The target is an acyl carrier protein from Lentisphaerota, possibly a single domain of the full protein.

Target sequence: MTREEIMEAVNATFVEMLEVPREELSPEKEIFKDLGLDSLDMVDLMIGLQRRFGVSLRQNEEIRKIVTLGDVYDFFVKMEAKMREQGIDTSKGLGAAAQEMEKKTESPGNPPDNPA

Starting binder, a 125-residue nanobody: QVQLVETGGGLVQAGGSLRLSCAASGRLSDFVVVAWFRQAPGTEREFVALILLNGYIDYADSVKGRFVISRDNDKNMAYLQMNSLKSEDTAIYYCGATSDRKRWYFESPEDYDYWGQGTQVTVSS

Here is the predicted structure of the unmutated complex.
């Protein structure tokens, strides 16, 4: 996924789960201070992000450093970059890429059409 | 100033069950999150389970399917039902809480402002 695709997916989650107006979403906005959200809203956001990206965000210490919407974008960009460094195709989304990583470690005997 | 008091710890055989209770001296509904942590000798205090004011629940992977957290705001009580106990569950269990609605998530001890004294759980084989 490109950075722009990641940003659009994150923004869609804010709009769909938290009903934040799309025009309020910009990278410098602080989640609590500027977007007017609270910790209960963050639960809804985390559920939405996990579902959209097909990944678990629980027990991820890097999430606690998130302050702005830009930090959310950067978090998922870093996750995507780590998967690409391992030779995993992320063009179909991070969830599909995470599942492909599991196949690569569990069943290396599959007929490969794109070796890493 | 709210106090938290854990009860229900003790010695139990592997495969057994215990129910821990956390009593709050004030209104439990003032806390956005109530959680259980545990600390075994030589380790850091680790997350076990949390329950938010809106009913959202989460568990550490090591206890998922075996432990059940609940809260009863009318009684100012939170509970941890521990089933299928294993020797690695041996620890001091702590109830933690915070009313701060401006935090991203709640899986670290630094996320909590109030703690009980802890209750010992010992699982024998």
């Amino acid at each position: 996924m490109t950075r722009e695709e990641i940003m659009e997916a994150v923004n869609a989650t804010f709009v769909e789960m938290l009903e934040v107006p799309r025009e309020e979403l910009s990278p410098e906005k602080e989640i609590f201070k500027d977007l007017g959200l609270d910790s209960l809203d963050m639960v809804d956001l985390m559920i939405g992000l996990q579902r959209r990206f097909g990944v678990s965000l629980r027990q991820n210490e890097e999430i606690r450093k998130i302050v702005t919407l830009g930090d959310v974008y950067d978090f998922f960009v870093k996750m995507e970059a780590k998967m690409r460094e391992q030779g995993i195709d992320t063009s179909k989304g991070l969830g599909a890429a995470a599942q492909e990583m599991e196949k690569k470690t569990e069943s290396p005997g599959n007929p490969p059409d794109n070796p890493a | 100033q709210v106090q938290l008091v854990e009860t229900g710890g003790g010695l139990v055989q592997a495969g057994g069950s215990l129910r821990l209770s956390c009593a709050a001296s004030g209104r439990l509904s003032d806390f956005v999150v109530v959680a259980w942590f545990r600390q075994a000798p030589g380790t850091e205090r680790e997350f076990v389970a949390l329950i938010l004011l809106n009913g959202y629940i989460d568990y550490a992977d090591s206890v998922k399917g075996r432990f059940v957290i609940s809260r009863d705001n009318d009684k100012n009580m939170a509970y941890l039902q521990m089933n299928s106990l294993k020797s690695e569950d041996t620890a001091i269990y702590y109830c933690g809480a915070t009313s701060d609605r401006k935090r991203w998530y709640f899986e670290s001890p630094e996320d909590y402002d109030y703690w009980g004294q802890g209750t010992q759980v010992t699982v024998s084989s």

The site combines helical residues, including S39, L40, M42, V43, D44, I63 and R64, with loop residues such as F32, D38, R58 and Q59. Numbering runs sequentially along each chain, without an antibody scheme. Every structure and effect here comes from a model's prediction of the interface, and none is measured.

## Variant 1

Problem: What does Y105W do in the binder's CDR3?

Solution: Predicted affinity is about unchanged. The tyrosine hydrogen-bonds to the target's N60 backbone and rests against R64, whereas tryptophan leans on target R58. The trade appears even, and tyrosine stays.

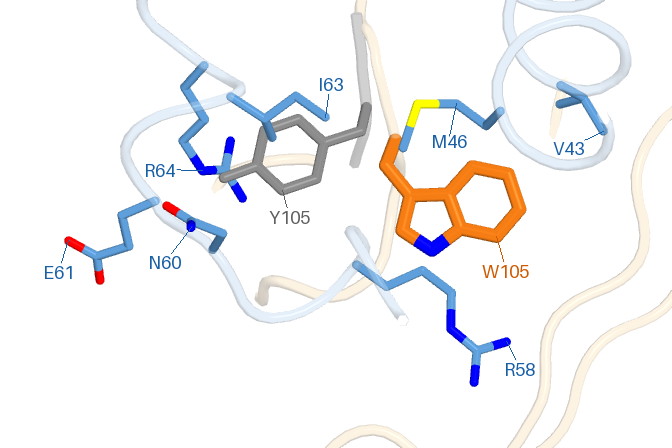
Y105W near target R58, N60 and R64, with the old side chain gray, the new one orange and target residues blue. In every panel, a dashed line is a polar contact in that particular model; the discussion ignores those that don't recur across predictions.

## Variant 2

Problem: How does the neighbouring swap W104F fare?

Solution: It is an equally good predicted binder. Tryptophan fills a hydrophobic pocket of target I31, F32, M42, L45, M46, I63 and I66. Phenylalanine loses I31, L45 and M46, so that extra reach seems dispensable. The swap is not kept.

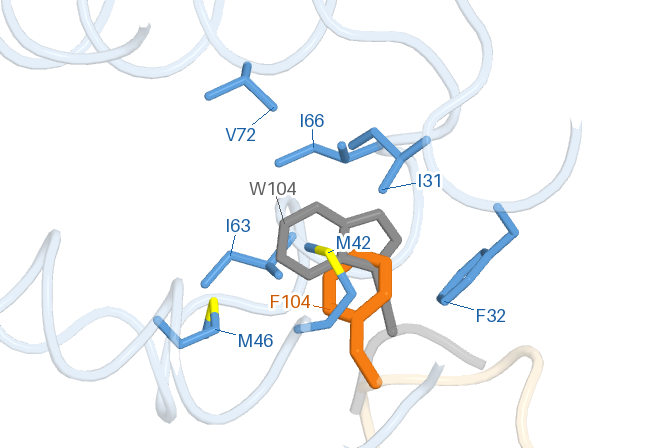
W104F among target F32, M42, I63 and I66.

## Variant 3

Problem: What about W104L at the same position?

Solution: This variant is expected to be a stronger binder and becomes the best design so far. Leucine touches target F32, M42, I63 and I66, and binder D61 gains a hydrogen bond to target Q59. A branched side chain may fit more comfortably, but phenylalanine touches the same residues, so the pocket contacts don't explain the difference.

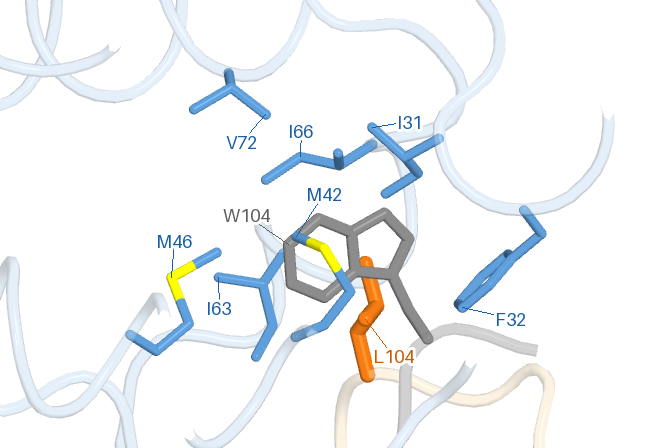
W104L among target F32, M42, I63 and I66.

## Variant 4

Problem: What follows from K102P/Y105S, both in CDR3?

Solution: Predicted affinity decreases sharply, and the model finds no reliable pose. Lysine had touched target F32 and made a backbone hydrogen bond with S39, while tyrosine lay against target E61 and R64. Proline may distort the loop, though this variant cannot separate the swaps. Both are dropped.

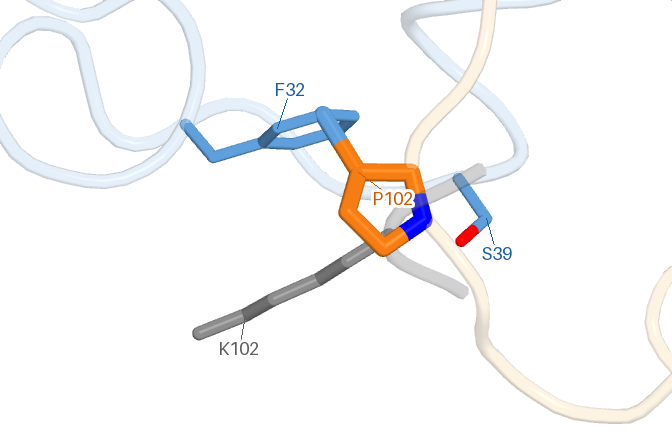
K102P beside target F32 and S39.

## Variant 5

Problem: Does V32I in CDR1 matter?

Solution: Predicted binding holds steady, and valine stays. The longer isoleucine keeps target L40 and reaches S39, but binder L52 loses touch with L40, perhaps cancelling any benefit.

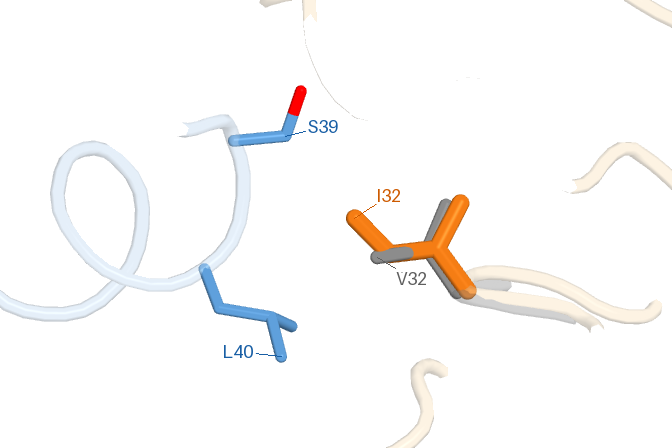
V32I beside target S39 and L40.

## Variant 6

Problem: What does Y105S do alone?

Solution: It is about as likely to bind, by the model, and is not kept. Serine gives up target E61 but still touches R64 and hydrogen-bonds to it. The loss in variant 4 therefore probably comes from proline or from the combination.

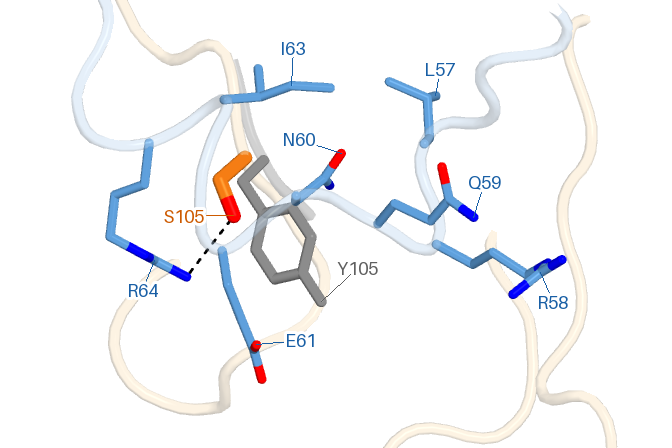
Y105S near target E61 and R64.

## Variant 7

Problem: How does the design respond to R101H in CDR3?

Solution: The swap is predicted to impair binding and is discarded. Arginine forms a salt bridge with target D38, and its backbone hydrogen-bonds to S39. With histidine the pose is uncertain, plausibly because a shorter, mostly neutral side chain cannot sustain that bridge.

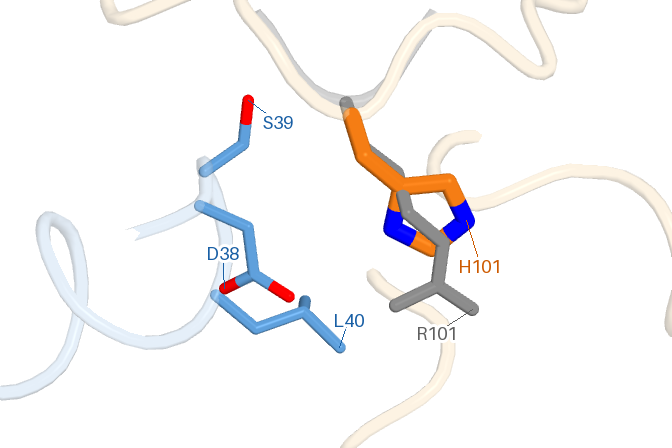
R101H near target D38, S39 and L40.

## Variant 8

Problem: What happens with L52H/R103M, in CDR2 and CDR3?

Solution: The result is a much poorer predicted binder, with no dependable pose. Leucine had covered target L40 and V43, and R103 had a backbone hydrogen bond with target S39. Polar histidine may suit that greasy patch badly, but either swap could be responsible. Neither is retained.

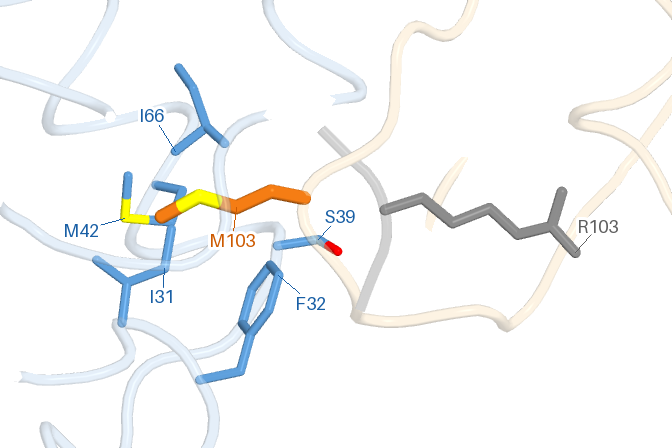
R103M near target F32, S39 and M42, with the variant laid onto the earlier design's pose.

## Variant 9

Problem: What is the effect of Y105D?

Solution: This variant is far less likely to bind, by the model, which cannot place it confidently. Tyrosine, which stays, lies against target E61 and R64. Since serine is tolerated in this same design, repulsion between aspartate and E61 is a likelier cause than size.

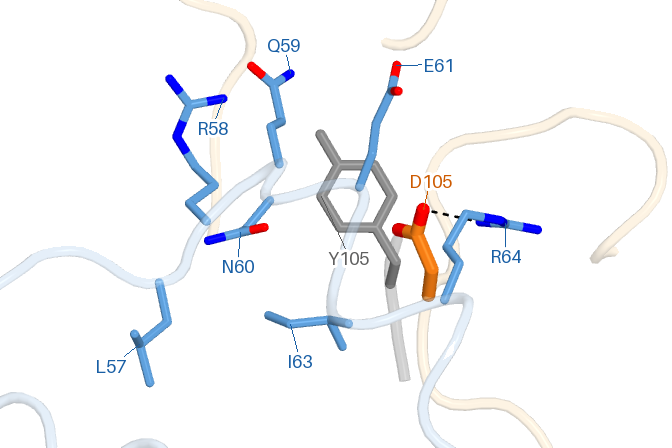
Y105D near target E61 and R64.

## Variant 10

Problem: What comes of lengthening a CDR2 acid with D58E?

Solution: Predicted affinity stays level, and the swap is set aside. Aspartate forms a salt bridge with target R58, while glutamate only touches it. Binder Y105 picks up target Q59 as binder D61 loses it, so the changes may offset each other.

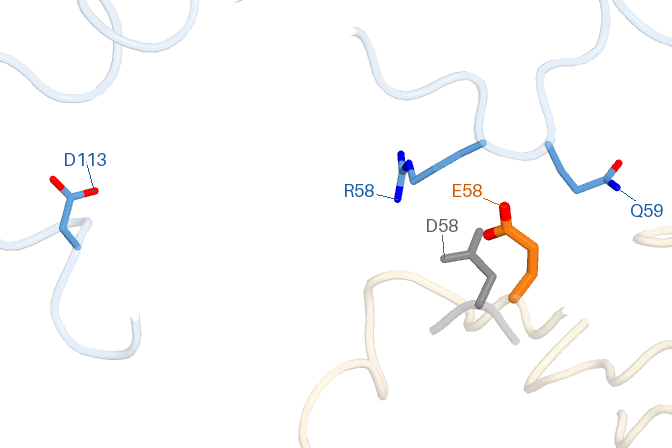
D58E near target R58 and Q59.

## Variant 11

Problem: How does G55T/I57T in CDR2 turn out?

Solution: It is expected to be a much weaker binder, lacks a trustworthy pose and is dropped. Neither original residue touches the target consistently, so contacts don't explain this. Glycine may permit a turn that threonine resists, or isoleucine may support the loop.

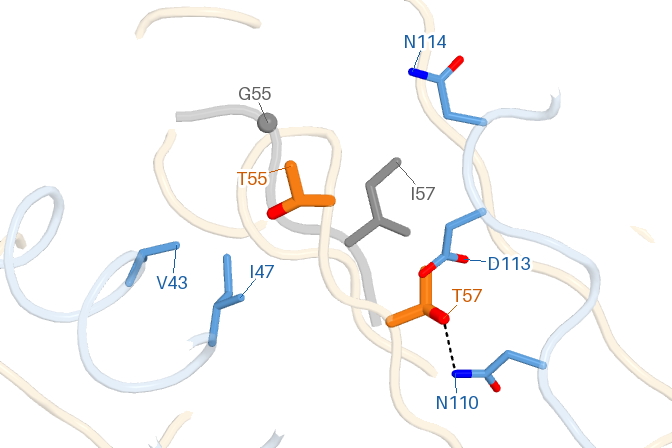
G55T/I57T with target V43 and I47.

## Variant 12

Problem: What does N54H do in the same loop?

Solution: Predicted affinity increases, making this the best design so far. Like asparagine, histidine touches target L40 and hydrogen-bonds to D44. It also bonds to the L40 backbone, suggesting that a polar ring suits this border between greasy and charged surface.

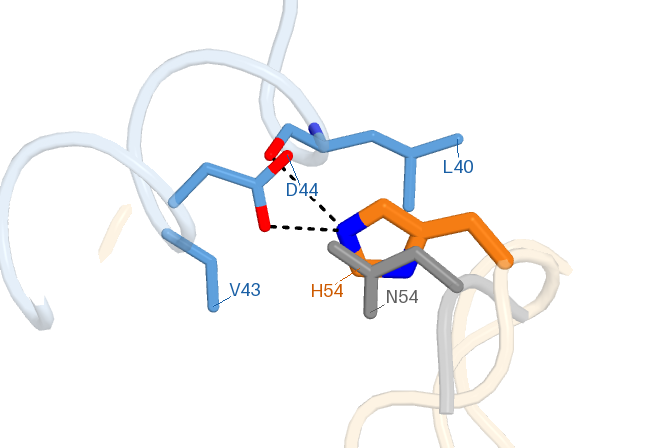
N54H beside target L40, V43 and D44.

## Variant 13

Problem: What does R101L bring to CDR3?

Solution: It is predicted to impair binding severely, leaving the pose unresolved. Leucine cannot replace arginine's salt bridge to target D38. Together with the histidine result, this suggests a need for a long, positive side chain, and arginine stays.

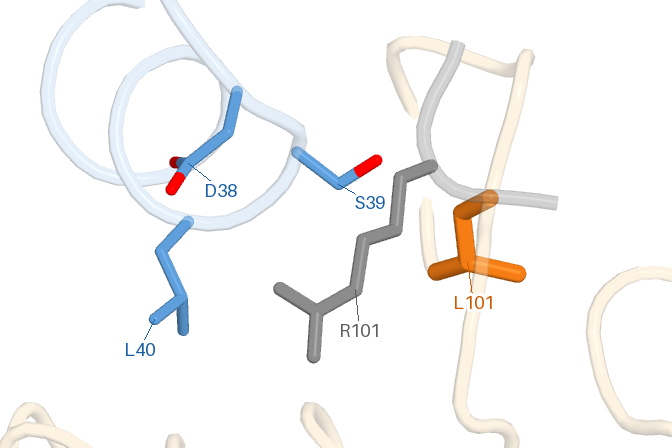
R101L near target D38, S39 and L40.

## Variant 14

Problem: What happens when D58E/E107R changes CDR2 and CDR3 together?

Solution: The variant is expected to be a much stronger binder and is now the best design so far. Before, binder D58 and E107 both formed salt bridges with target R58. Now E58 holds that bridge and R107 rests on target Q59. Binder L104 gains a backbone hydrogen bond with target R58, and binder Y105 reaches target I63.

Removing an acid may relieve crowded negative charge and let CDR3 settle. D58E alone made no difference in an earlier design, but E107R is never tried alone, so the credit belongs to the pair.

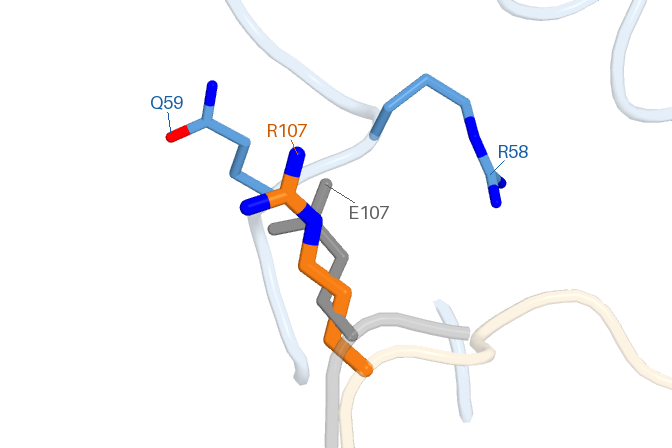
E107R near target R58 and Q59.

## Variant 15

Problem: How does L52K fare in CDR2?

Solution: Predicted affinity decreases steeply, and no convincing pose emerges. Leucine, which stays, sits on target L40 and V43, where burying a charge is probably costly. The histidine in variant 8 fits that reading.

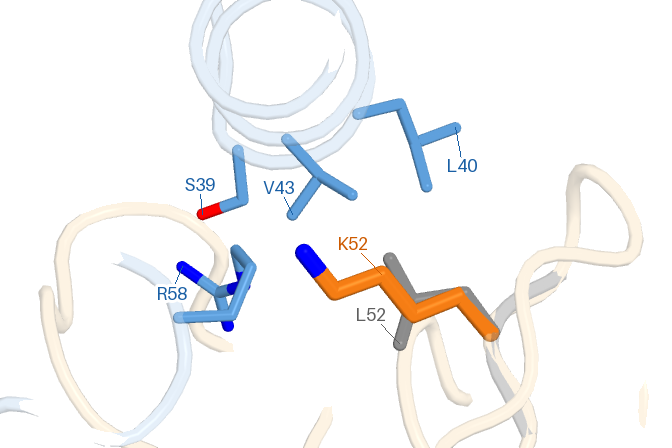
L52K near target L40 and V43, with the variant laid onto the earlier design's pose.

## Variant 16

Problem: What does Y105W do in the present design?

Solution: It is a comparable predicted binder and is not adopted. Tyrosine now spans target N60, E61, I63 and R64. Tryptophan keeps these and adds Q59, but binder R107 and E110 lose their packing on target Q59 and R64, respectively. Either ring seems adequate.

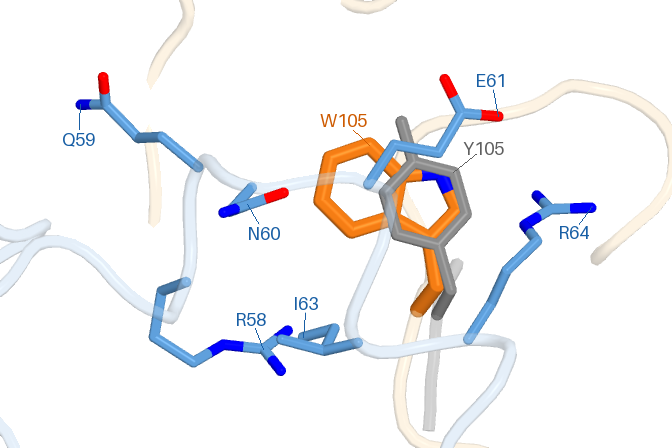
Y105W along target Q59, N60, E61, I63 and R64.

## Variant 17

Problem: And what does Y105S do in this setting?

Solution: It is much less likely to bind, by the model, with no secure pose, so tyrosine stays. Serine was harmless in variant 6, but the ring now covers more of the target, including N60 and I63. The design may have come to depend on that packing.

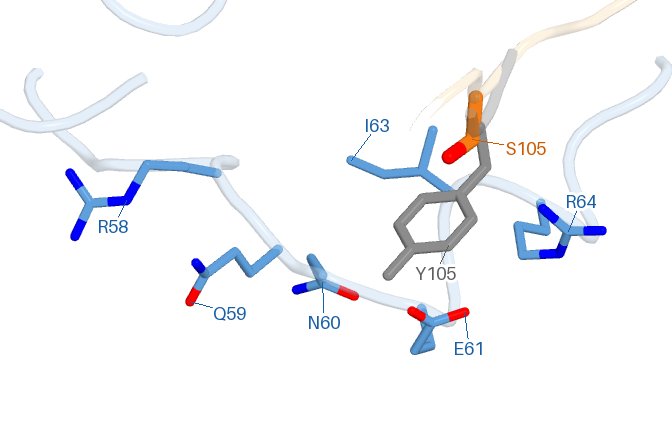
Y105S near target N60, E61, I63 and R64.

## Variant 18

Problem: What follows from D111H in CDR3?

Solution: This is a far poorer predicted binder, and the swap is dropped. Aspartate forms a salt bridge with target R64, which histidine only grazes. Binder E110 also stops packing on R64, and binder L104 loses target M46. The bridge probably anchors this end of the loop.

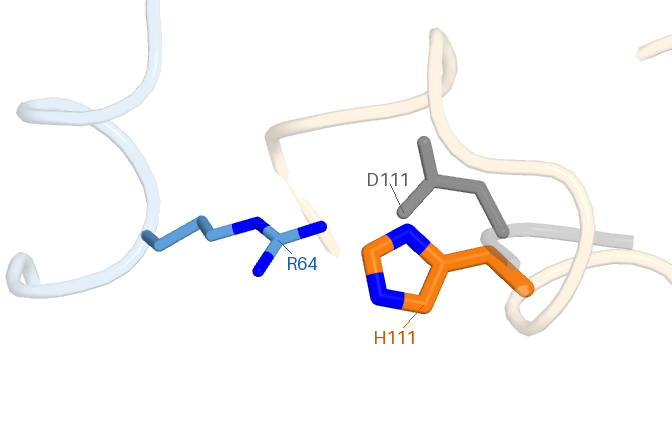
D111H beside target R64.

## What the target wants

The best design overall is variant 14, carrying N54H/D58E/W104L/E107R. It is expected to be a much stronger binder than the start, and its modelled interface is confident.

Final sequence: QVQLVETGGGLVQAGGSLRLSCAASGRLSDFVVVAWFRQAPGTEREFVALILLHGYIEYADSVKGRFVISRDNDKNMAYLQMNSLKSEDTAIYYCGATSDRKRLYFRSPEDYDYWGQGTQVTVSS

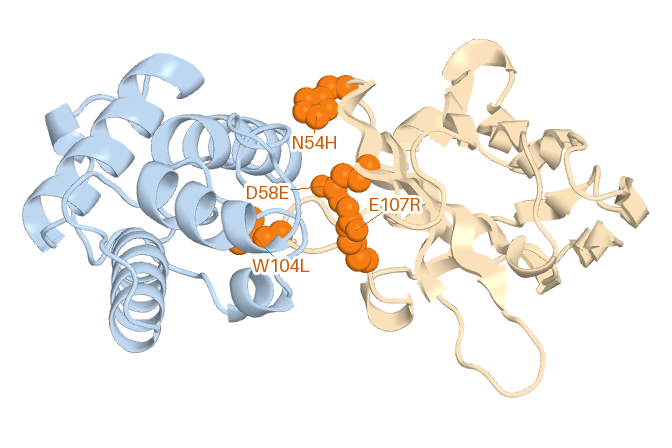
The final complex, with the target pale blue, the binder pale orange and side chains that differ from the start as orange spheres.

The predictions favor a hydrophobic centre. Leucine at binder position 104 suits the pocket of target F32, M42, M46, I63 and I66 better than the aromatics tried. Binder V32, L52 and Y56 cover the patch of target L40, V43 and I47, with H54 hydrogen-bonding to D44 and the L40 backbone at its edge. In the final setting, binder position 105 needs an aromatic ring along target N60, E61, I63 and R64.

Around that centre, the model favors matched charges: binder R101 for target D38, binder D111 for target R64, and binder E58 for target R58, introduced together with R107. The backbone of binder residues 101 to 103 holds target S39.

The predictions argue against lysine at binder position 52, aspartate or, in the final design, serine at 105, and removing the charge at 101 or 111. They also disfavor K102P/Y105S, L52H/R103M and G55T/I57T, although the contribution of each swap within those pairs remains uncertain.